Client: My target is a bacterial winged helix-turn-helix domain-containing protein: MAVPTYDLFIEPVLRYLAAHPEGVSAKDAHEAAADVLCVSDEDRQELLPSGAQLIYKNRAGWAHDRLKRAGLSSSPRRGTWKILRRDLIL

The starting binder is a nanobody: EVQLVESGGGLVQPGRSLTLSCAASGFTFSSAGMGWYRQAPGKQRELVAAIIGSLIIYADSVKGRFTISRDNAKNSIYLQMNSLRPEDTALYYCAAFPFDSPEDYWGQGTQVTVSS

Predicted starting complex, target first:
């Protein structure tokens, strides 16, 4: 089964950040979102056509980029993702 | 040239409804995150509602009263505001976060005033 598109990563990423308001590592957020989306261990090894990055990590990263631009989360330091608004309803 | 044009604001009594519209041009609308933000005098700008991919998000203070919607064919988003309260009084902005651009875009805002 293929890795879901980045838009399907948006909600799992946001929910994970909301559950850990102190901040999480990007690595943990990638894994938590992939677990929710049932991404297999085999699919977690698939690379972008460029070979530069794993597809599921790239898609979770783009999902987080969209959340940051909307003012819902931040990267307070490299590799750390944190929710900005705890008063949001999905 | 990117343009976001808000409309539909006005002066209304508490308990009434308004619909805000935002017409967008100059970017790939279907790939953009879009949202409504508001700023009351003396307060920081805050998110009201957003559509990001398939995710729809509301501030807790407006959930159940406000509804955001998106019409890709018209390059527009809307905010239906029901059961308006004095605390909803603010300048309401439309914002866009296109996937294919590093820049975020903001409209000039439309004023909503809820007062008896």
């Amino acid at each position: 089964m293929a890795v879901p598109t980045y838009d399907l990563f948006i909600e799992p990423v946001l929910r994970y950040l909301a559950a850990h308001p102190e901040g999480v590592s990007a690595k943990d957020a990638h894994e938590a979102a992939a677990d929710v989306l049932c991404v297999s261990d085999e699919d977690r090894q698939e690379l972008l056509p460029s070979g530069a990055q794993l597809i599921y990590k790239n898609r979770a990263g783009w999902a987080h980029d969209r959340l940051k631009r909307a003012g819902l989360s931040s990267s307070p330091r490299r590799g750390t993702w944190k929710i900005l608004r705890r008063d949001l309803i999905l | 040239e990117v343009q976001l044009v808000e409309s539909g604001g006005g002066l209304v009594q508490p308990g009434r409804s308004l619909t805000l519209s935002c017409a967008a041009s100059g970017f790939t609308f279907s790939s953009a995150g879009m949202g409504w933000y508001r700023q009351a005098p003396g307060k920081q700008r805050e998110l009201v509602a957003a559509i990001i991919g398939s995710l729809i998000i509301y501030a807790d203070s407006v959930k159940g009263r406000f509804t955001i919607s998106r019409d890709n064919a018209k390059n527009s988003i809307y905010l239906q505001m029901n059961s308006l309260r004095p605390e909803d009084t603010a300048l309401y902005y439309c914002a866009a976060f296109p996937f294919d651009s590093p820049e975020d875009y903001w409209g000039q805002g439309t004023q909503v005033t809820v007062s008896s």

How does it sit?

Consultant: With residues numbered sequentially along each chain, the binder's CDR2 loop covers target I10, L14, A70, L72, L88 and L90. CDR3 gathers around target R69, while framework residues reach A70, L72, D87 and I89. All structures and binding effects here are computed estimates that experiments would have to confirm.

Client: The first round is D104Y, in CDR3, where the aspartate forms a salt bridge with target R69. What happens?

Consultant: The variant is predicted to bind much more weakly, with no reliable pose. A bulky ring probably suits that arginine less than a compact polar group does. The start remains the running best.

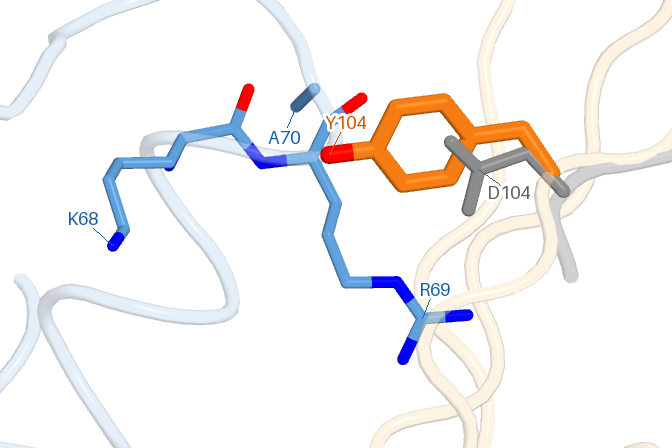
D104Y overlaid on the earlier pose, with the old side chain gray, the new one orange, and target K68, R69 and A70 blue. The close-ups each come from a single predicted structure, whose polar contacts are dashed; the description keeps to bonds found in a majority of the models.

Client: And I52F in CDR2? The isoleucine rests against target A70.

Consultant: Predicted binding is about the same, so isoleucine stays. The ring reaches target I10 as well as A70, and binder P98 gains a backbone hydrogen bond to target R66. However, binder L47 leaves target L72, so gains and losses may cancel.

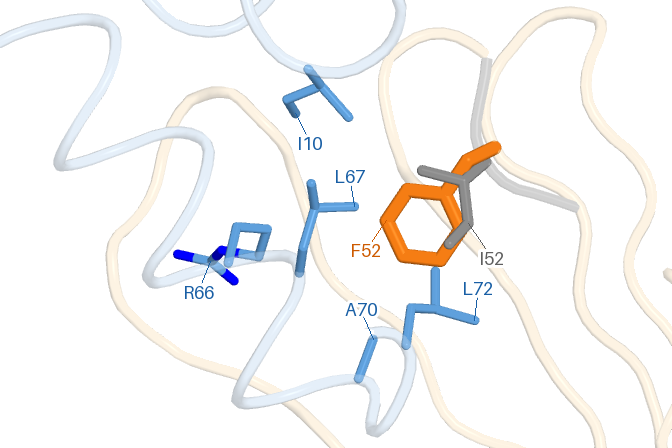
I52F amid target I10, R66, L67, A70 and L72, with the old binder overlaid on the new pose.

Client: What about G53P, F97I and E103P together? G53 grazes target D7 and I10, F97 lies on target R69 and A70, and E103's backbone hydrogen-bonds to R69.

Consultant: Predicted binding is far weaker, and the binder's placement is uncertain. Prolines may distort the loops, or the lost ring may matter; these effects cannot be separated.

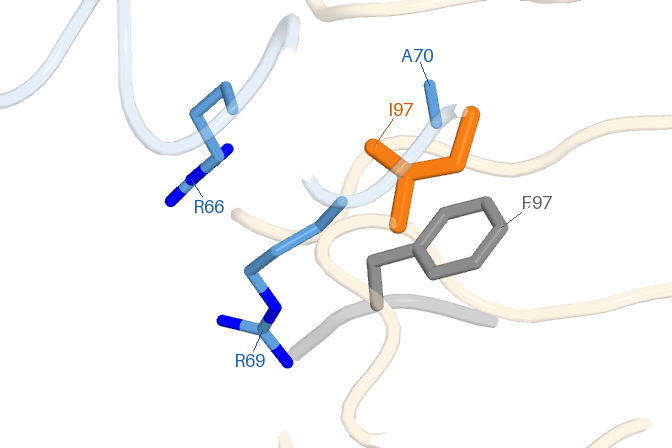
F97I overlaid on the earlier pose, near target R66, R69 and A70.

Client: P98Q? That proline's backbone hydrogen-bonds to target R69.

Consultant: This one is predicted to bind much more weakly, without a dependable pose. Glutamine could offer the same backbone bond, so proline's contribution may be to hold CDR3 in shape.

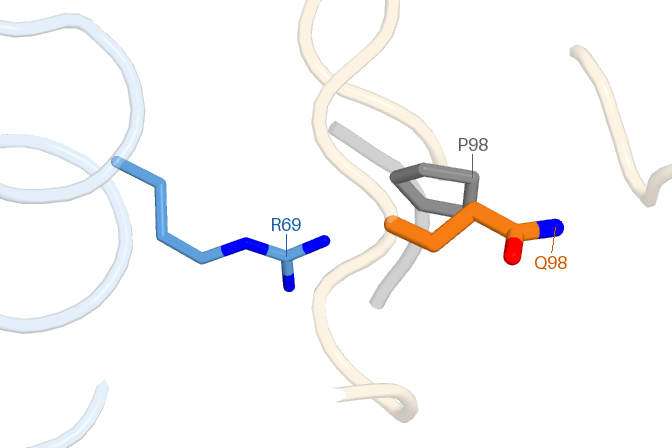
P98Q overlaid on the earlier pose, beside target R69.

Client: How do I56V, I57L and P98A fare? I56 brushes target I89 and L90, I57 nestles among target L14, L72, L88 and L90, and P98 bonds to target R69.

Consultant: Predicted binding is weaker, and the new contacts are unclear. Leucine's different branching might fit the patch poorly, or losing proline might loosen CDR3.

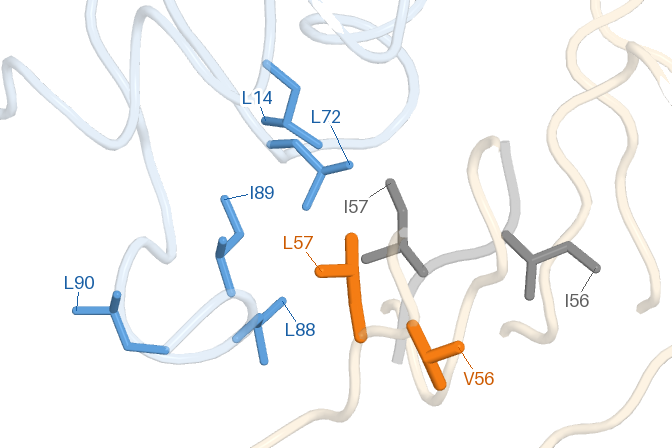
I57L and I56V with target L14, L72, L88, I89 and L90.

Client: And G53W, F97Y and S101Y? G53 sits near target D7 and I10, F97 covers target R69 and A70, and S101's backbone bonds to R69.

Consultant: Together they are predicted to bind far more weakly. No trustworthy pose emerges; enlarging all three side chains could crowd the interface.

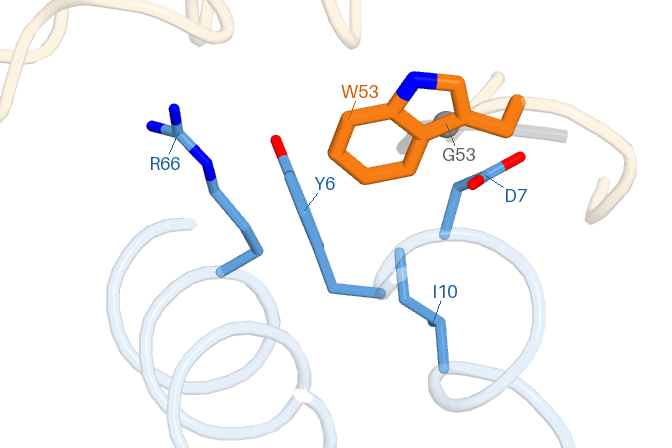
G53W near target Y6, D7, I10 and R66.

Client: S54T, where the CDR2 serine only skims target D7?

Consultant: Predicted binding is much weaker, with the pose unresolved. So light a contact does not explain the drop. The start is still the running best.

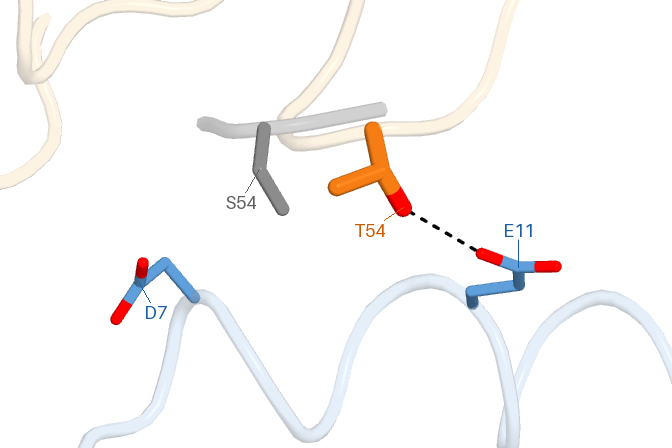
S54T beside target D7 and E11.

Client: What does Y58R do? This CDR2 tyrosine pairs backbone to backbone with target I89.

Consultant: The variant is predicted to bind more tightly and becomes the running best. Arginine keeps the same hydrogen bond, so the contacts leave the gain unexplained.

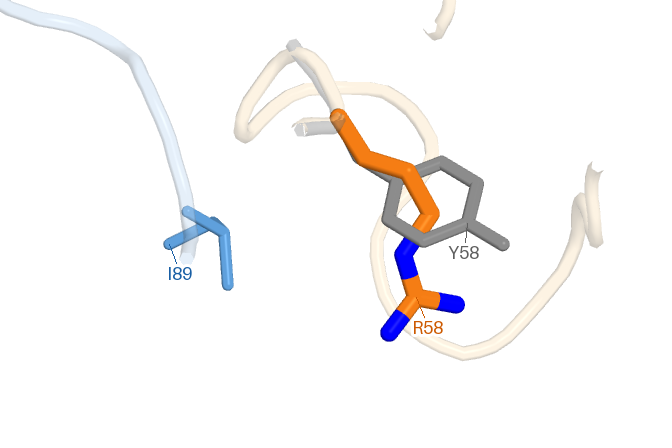
Y58R beside target I89.

Client: On that design, what about G53E? The glycine hardly reaches target D7 and I10.

Consultant: Predicted binding is stronger, and the mutation is carried forward. Glutamate hydrogen-bonds to target Y6 and presses against Y6, D7 and I10. Filling that space with a polar-tipped side chain apparently outweighs binder F99 losing its packing against target Y6 and W62.

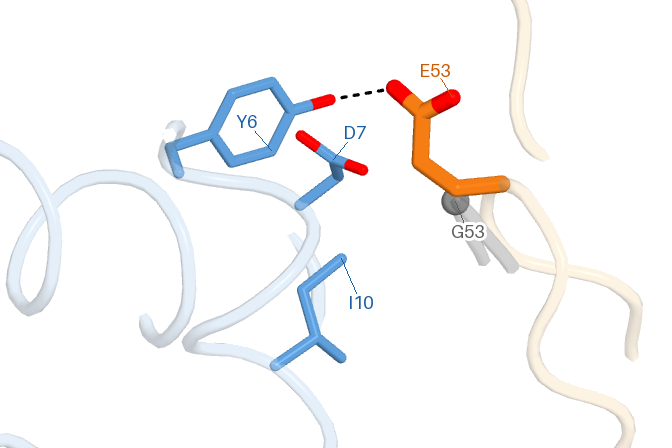
G53E with target Y6, D7 and I10.

Client: And D104N, at the salt bridge with target R69?

Consultant: It is predicted to bind more tightly, so it joins the running best. Asparagine hydrogen-bonds to both the side chain and backbone of R69. Its amide can donate as well as accept, which may be worth more here than a charge.

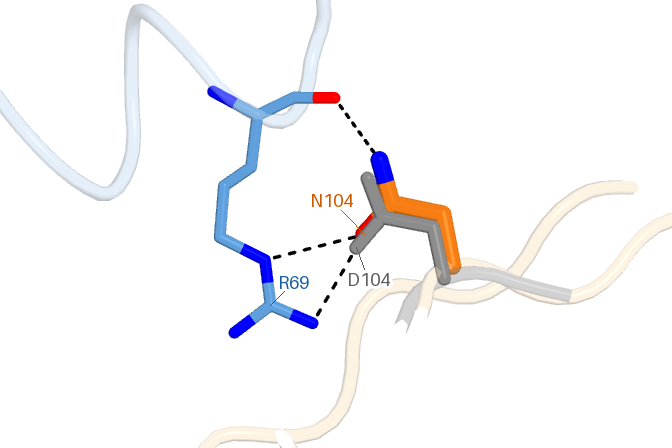
D104N beside target R69.

Client: P102Q? This CDR3 proline makes only glancing contact with target R69.

Consultant: Predicted binding is essentially unchanged, and proline stays. Glutamine also just brushes R69, suggesting that this side chain contributes little.

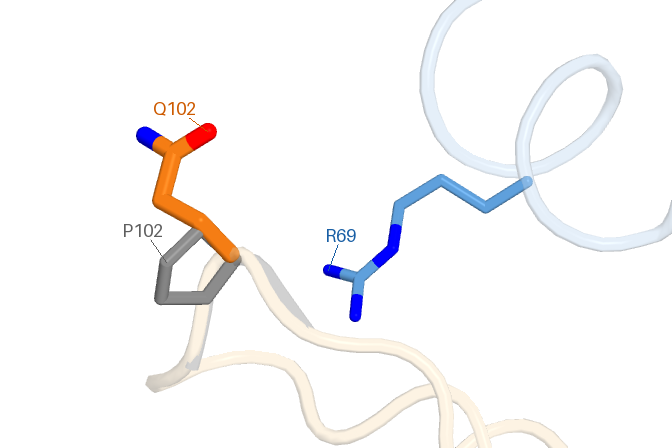
P102Q near target R69.

Client: What about L55I, P102A and N104H? L55 lies against target E11 and L90, P102 skims target R69, and N104 hydrogen-bonds to it.

Consultant: The combination is predicted to bind much more weakly and cannot be placed reliably. Histidine may not reproduce the amide's bonds, or isoleucine may fit poorly, but no mutation is isolated.

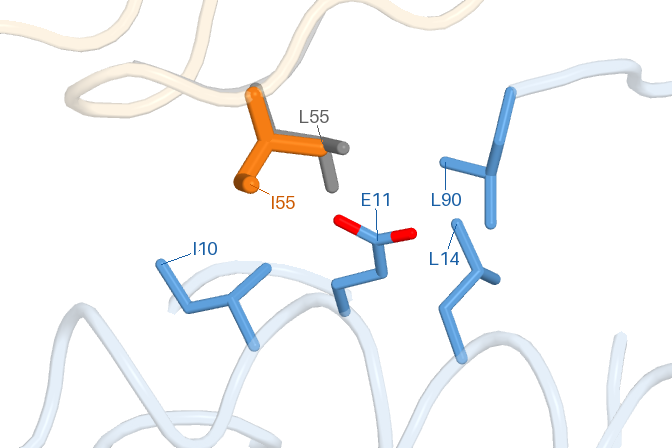
L55I with target I10, E11, L14 and L90.

Client: And S31N, I52T and P98S? S31, in CDR1, grazes target R66; I52 now lightly touches target I10, R66, L67, A70 and L72; P98 bonds to target R69.

Consultant: Predicted binding is far weaker, with no convincing pose. A polar threonine in largely oily surroundings, or a looser CDR3, could be responsible.

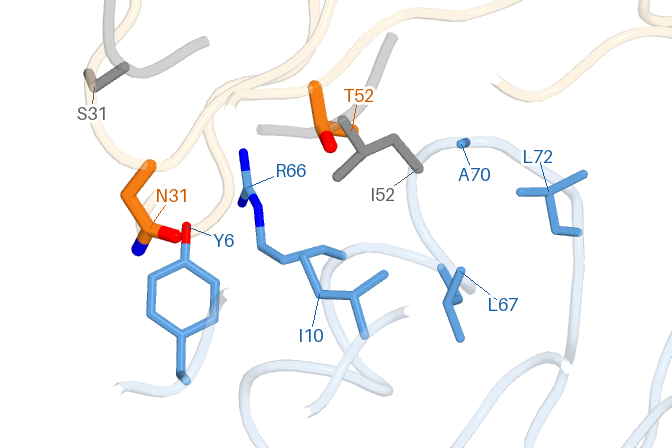
I52T and S31N overlaid on the earlier pose, near target Y6, I10, R66, L67, A70 and L72.

Client: How about I52L, S54G and I56L? I52 has those same light contacts, S54 has no steady partner, and I56 brushes target I89 and L90.

Consultant: Predicted binding is stronger, and all three enter the running best. L52 settles against target L67 and A70, while G54 and L56 remain peripheral. Binder E53 gains packing and a salt bridge with target R66, and binder I57 gains contact with target L90. CDR2 may seat better, though the credit belongs to the set.

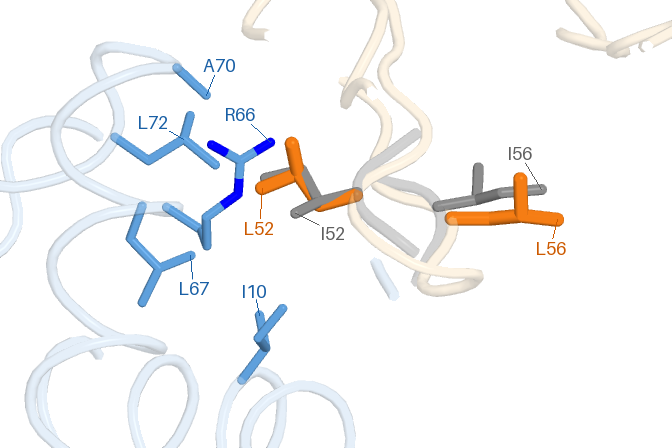
I52L and I56L with target I10, R66, L67, A70 and L72.

Client: F99L? That CDR3 ring now lies against target Y6, W62 and R66.

Consultant: There is little change in predicted binding, so phenylalanine stays. Leucine keeps only R66, and binder N104 loses its packing against target R69. The ring's wider reach seems dispensable.

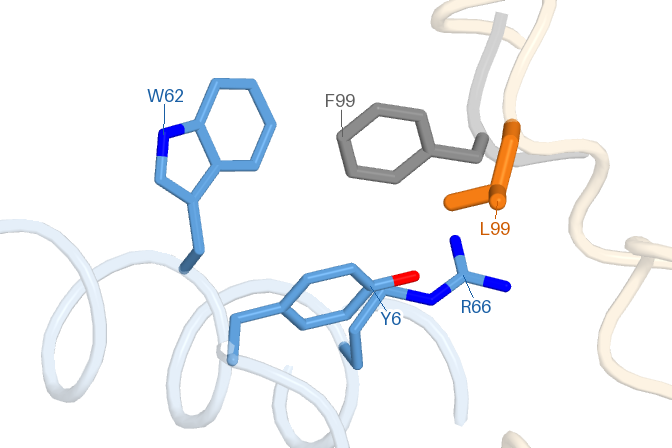
F99L near target Y6, W62 and R66.

Client: What about E53W? The glutamate contacts target Y6, D7, I10 and R66, with a hydrogen bond to Y6 and a salt bridge to R66.

Consultant: The variant is predicted to bind much more weakly. Tryptophan still meets D7, I10 and R66 but loses both polar links, probably the main cost. Binder P102 gains a backbone bond to target R69, while binder L52, I57 and F97 lose contacts with target A70, L72 and R66, respectively.

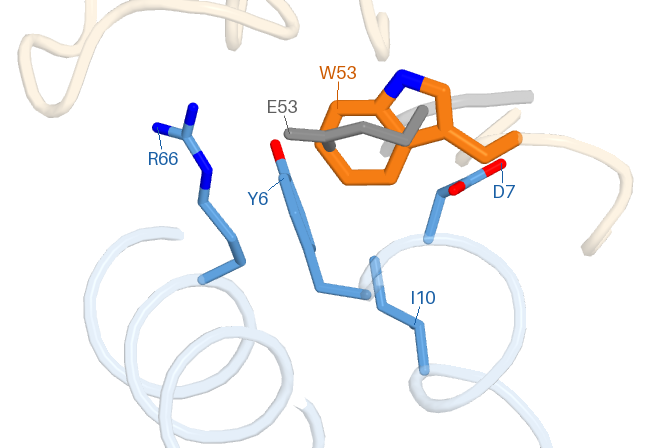
E53W with target Y6, D7, I10 and R66.

Client: And E53P, replacing that same partner of target Y6 and R66?

Consultant: Predicted binding is far weaker. Proline rests only on target D7 and I10, and binder I57, F97 and F99 also lose contacts. This again suggests that packing cannot replace glutamate's polar tip.

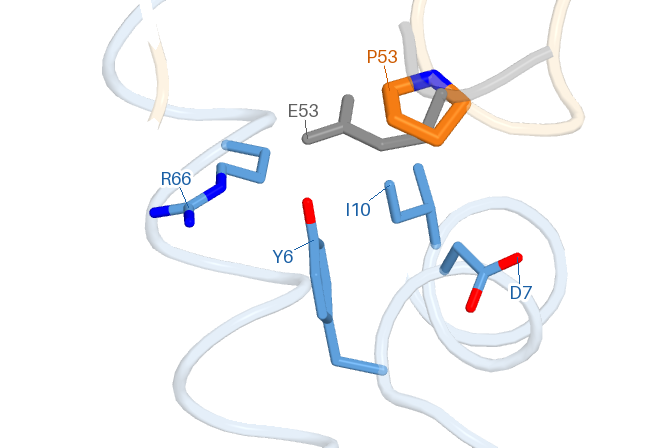
E53P with target Y6, D7, I10 and R66.

Client: E103D, where the backbone hydrogen-bonds to target R69?

Consultant: Predicted binding holds about level, and glutamate stays. Aspartate keeps the bond, which presumably depends little on side-chain length.

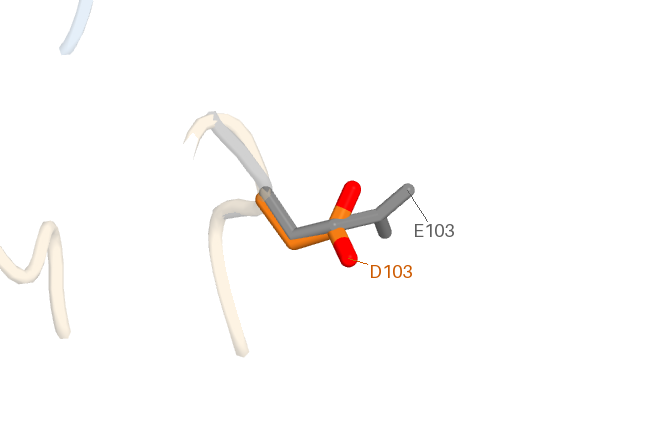
E103D, with no target residue close enough to draw.

Client: What about R58Y, F99S and N104D? R58 pairs with target I89's backbone, F99 covers target Y6, W62 and R66, and N104 bonds to and leans on target R69.

Consultant: This design is predicted to bind more weakly. Y58 keeps the pairing, S99's backbone bonds to R66, and D104 forms a salt bridge with R69, but binder E53 and F97 lose their links to R66. Reversing two favorable mutations may explain the result, so serine's share is unknown.

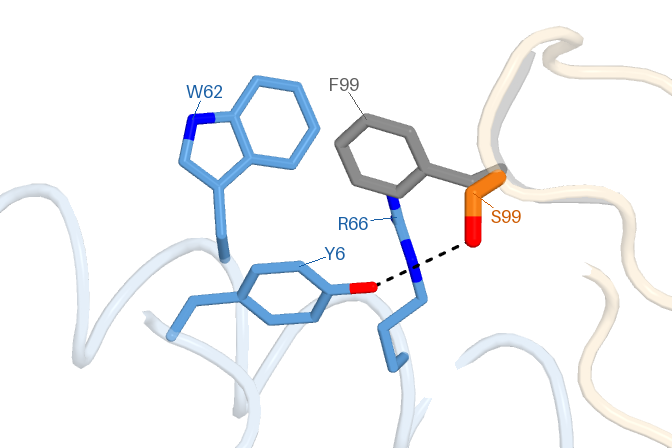
F99S near target Y6, W62 and R66.

Client: Which design is best overall?

Consultant: The one carrying I52L, G53E, S54G, I56L, Y58R and D104N, which has a confidently modelled interface and is predicted to bind far more tightly than the start: EVQLVESGGGLVQPGRSLTLSCAASGFTFSSAGMGWYRQAPGKQRELVAAILEGLLIRADSVKGRFTISRDNAKNSIYLQMNSLRPEDTALYYCAAFPFDSPENYWGQGTQVTVSS

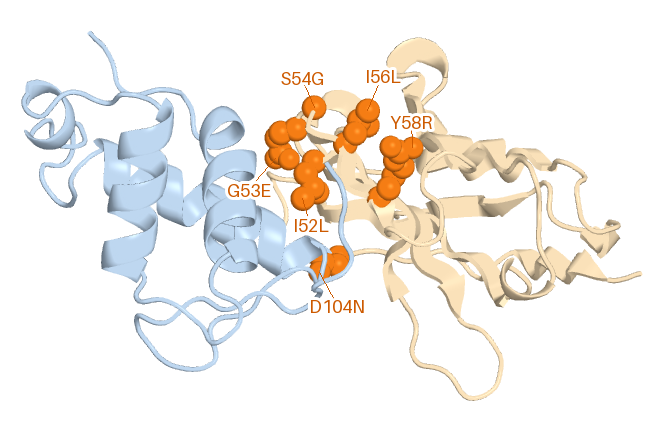
The final complex, target pale blue and binder pale orange, with side chains that differ from the start as orange spheres.

Client: So what does this target want from a binder?

Consultant: The predictions favor aliphatic side chains at binder 52, 55 and 57 over the target's hydrophobic surface, and glutamate at 53 to engage target Y6 and R66. Binder 58 and 60 pair with the backbone of target I89 and D87, with arginine preferred to tyrosine at 58. Around target R69, the favored CDR3 has F97 for packing, backbone bonds from 98, 101 and 103, and asparagine at 104.

Binder 99, 102 and 103 tolerate some change. The predictions argue against tryptophan or proline at 53, threonine at 54 and tyrosine at 104, and every variant lacking P98 has weaker predicted binding.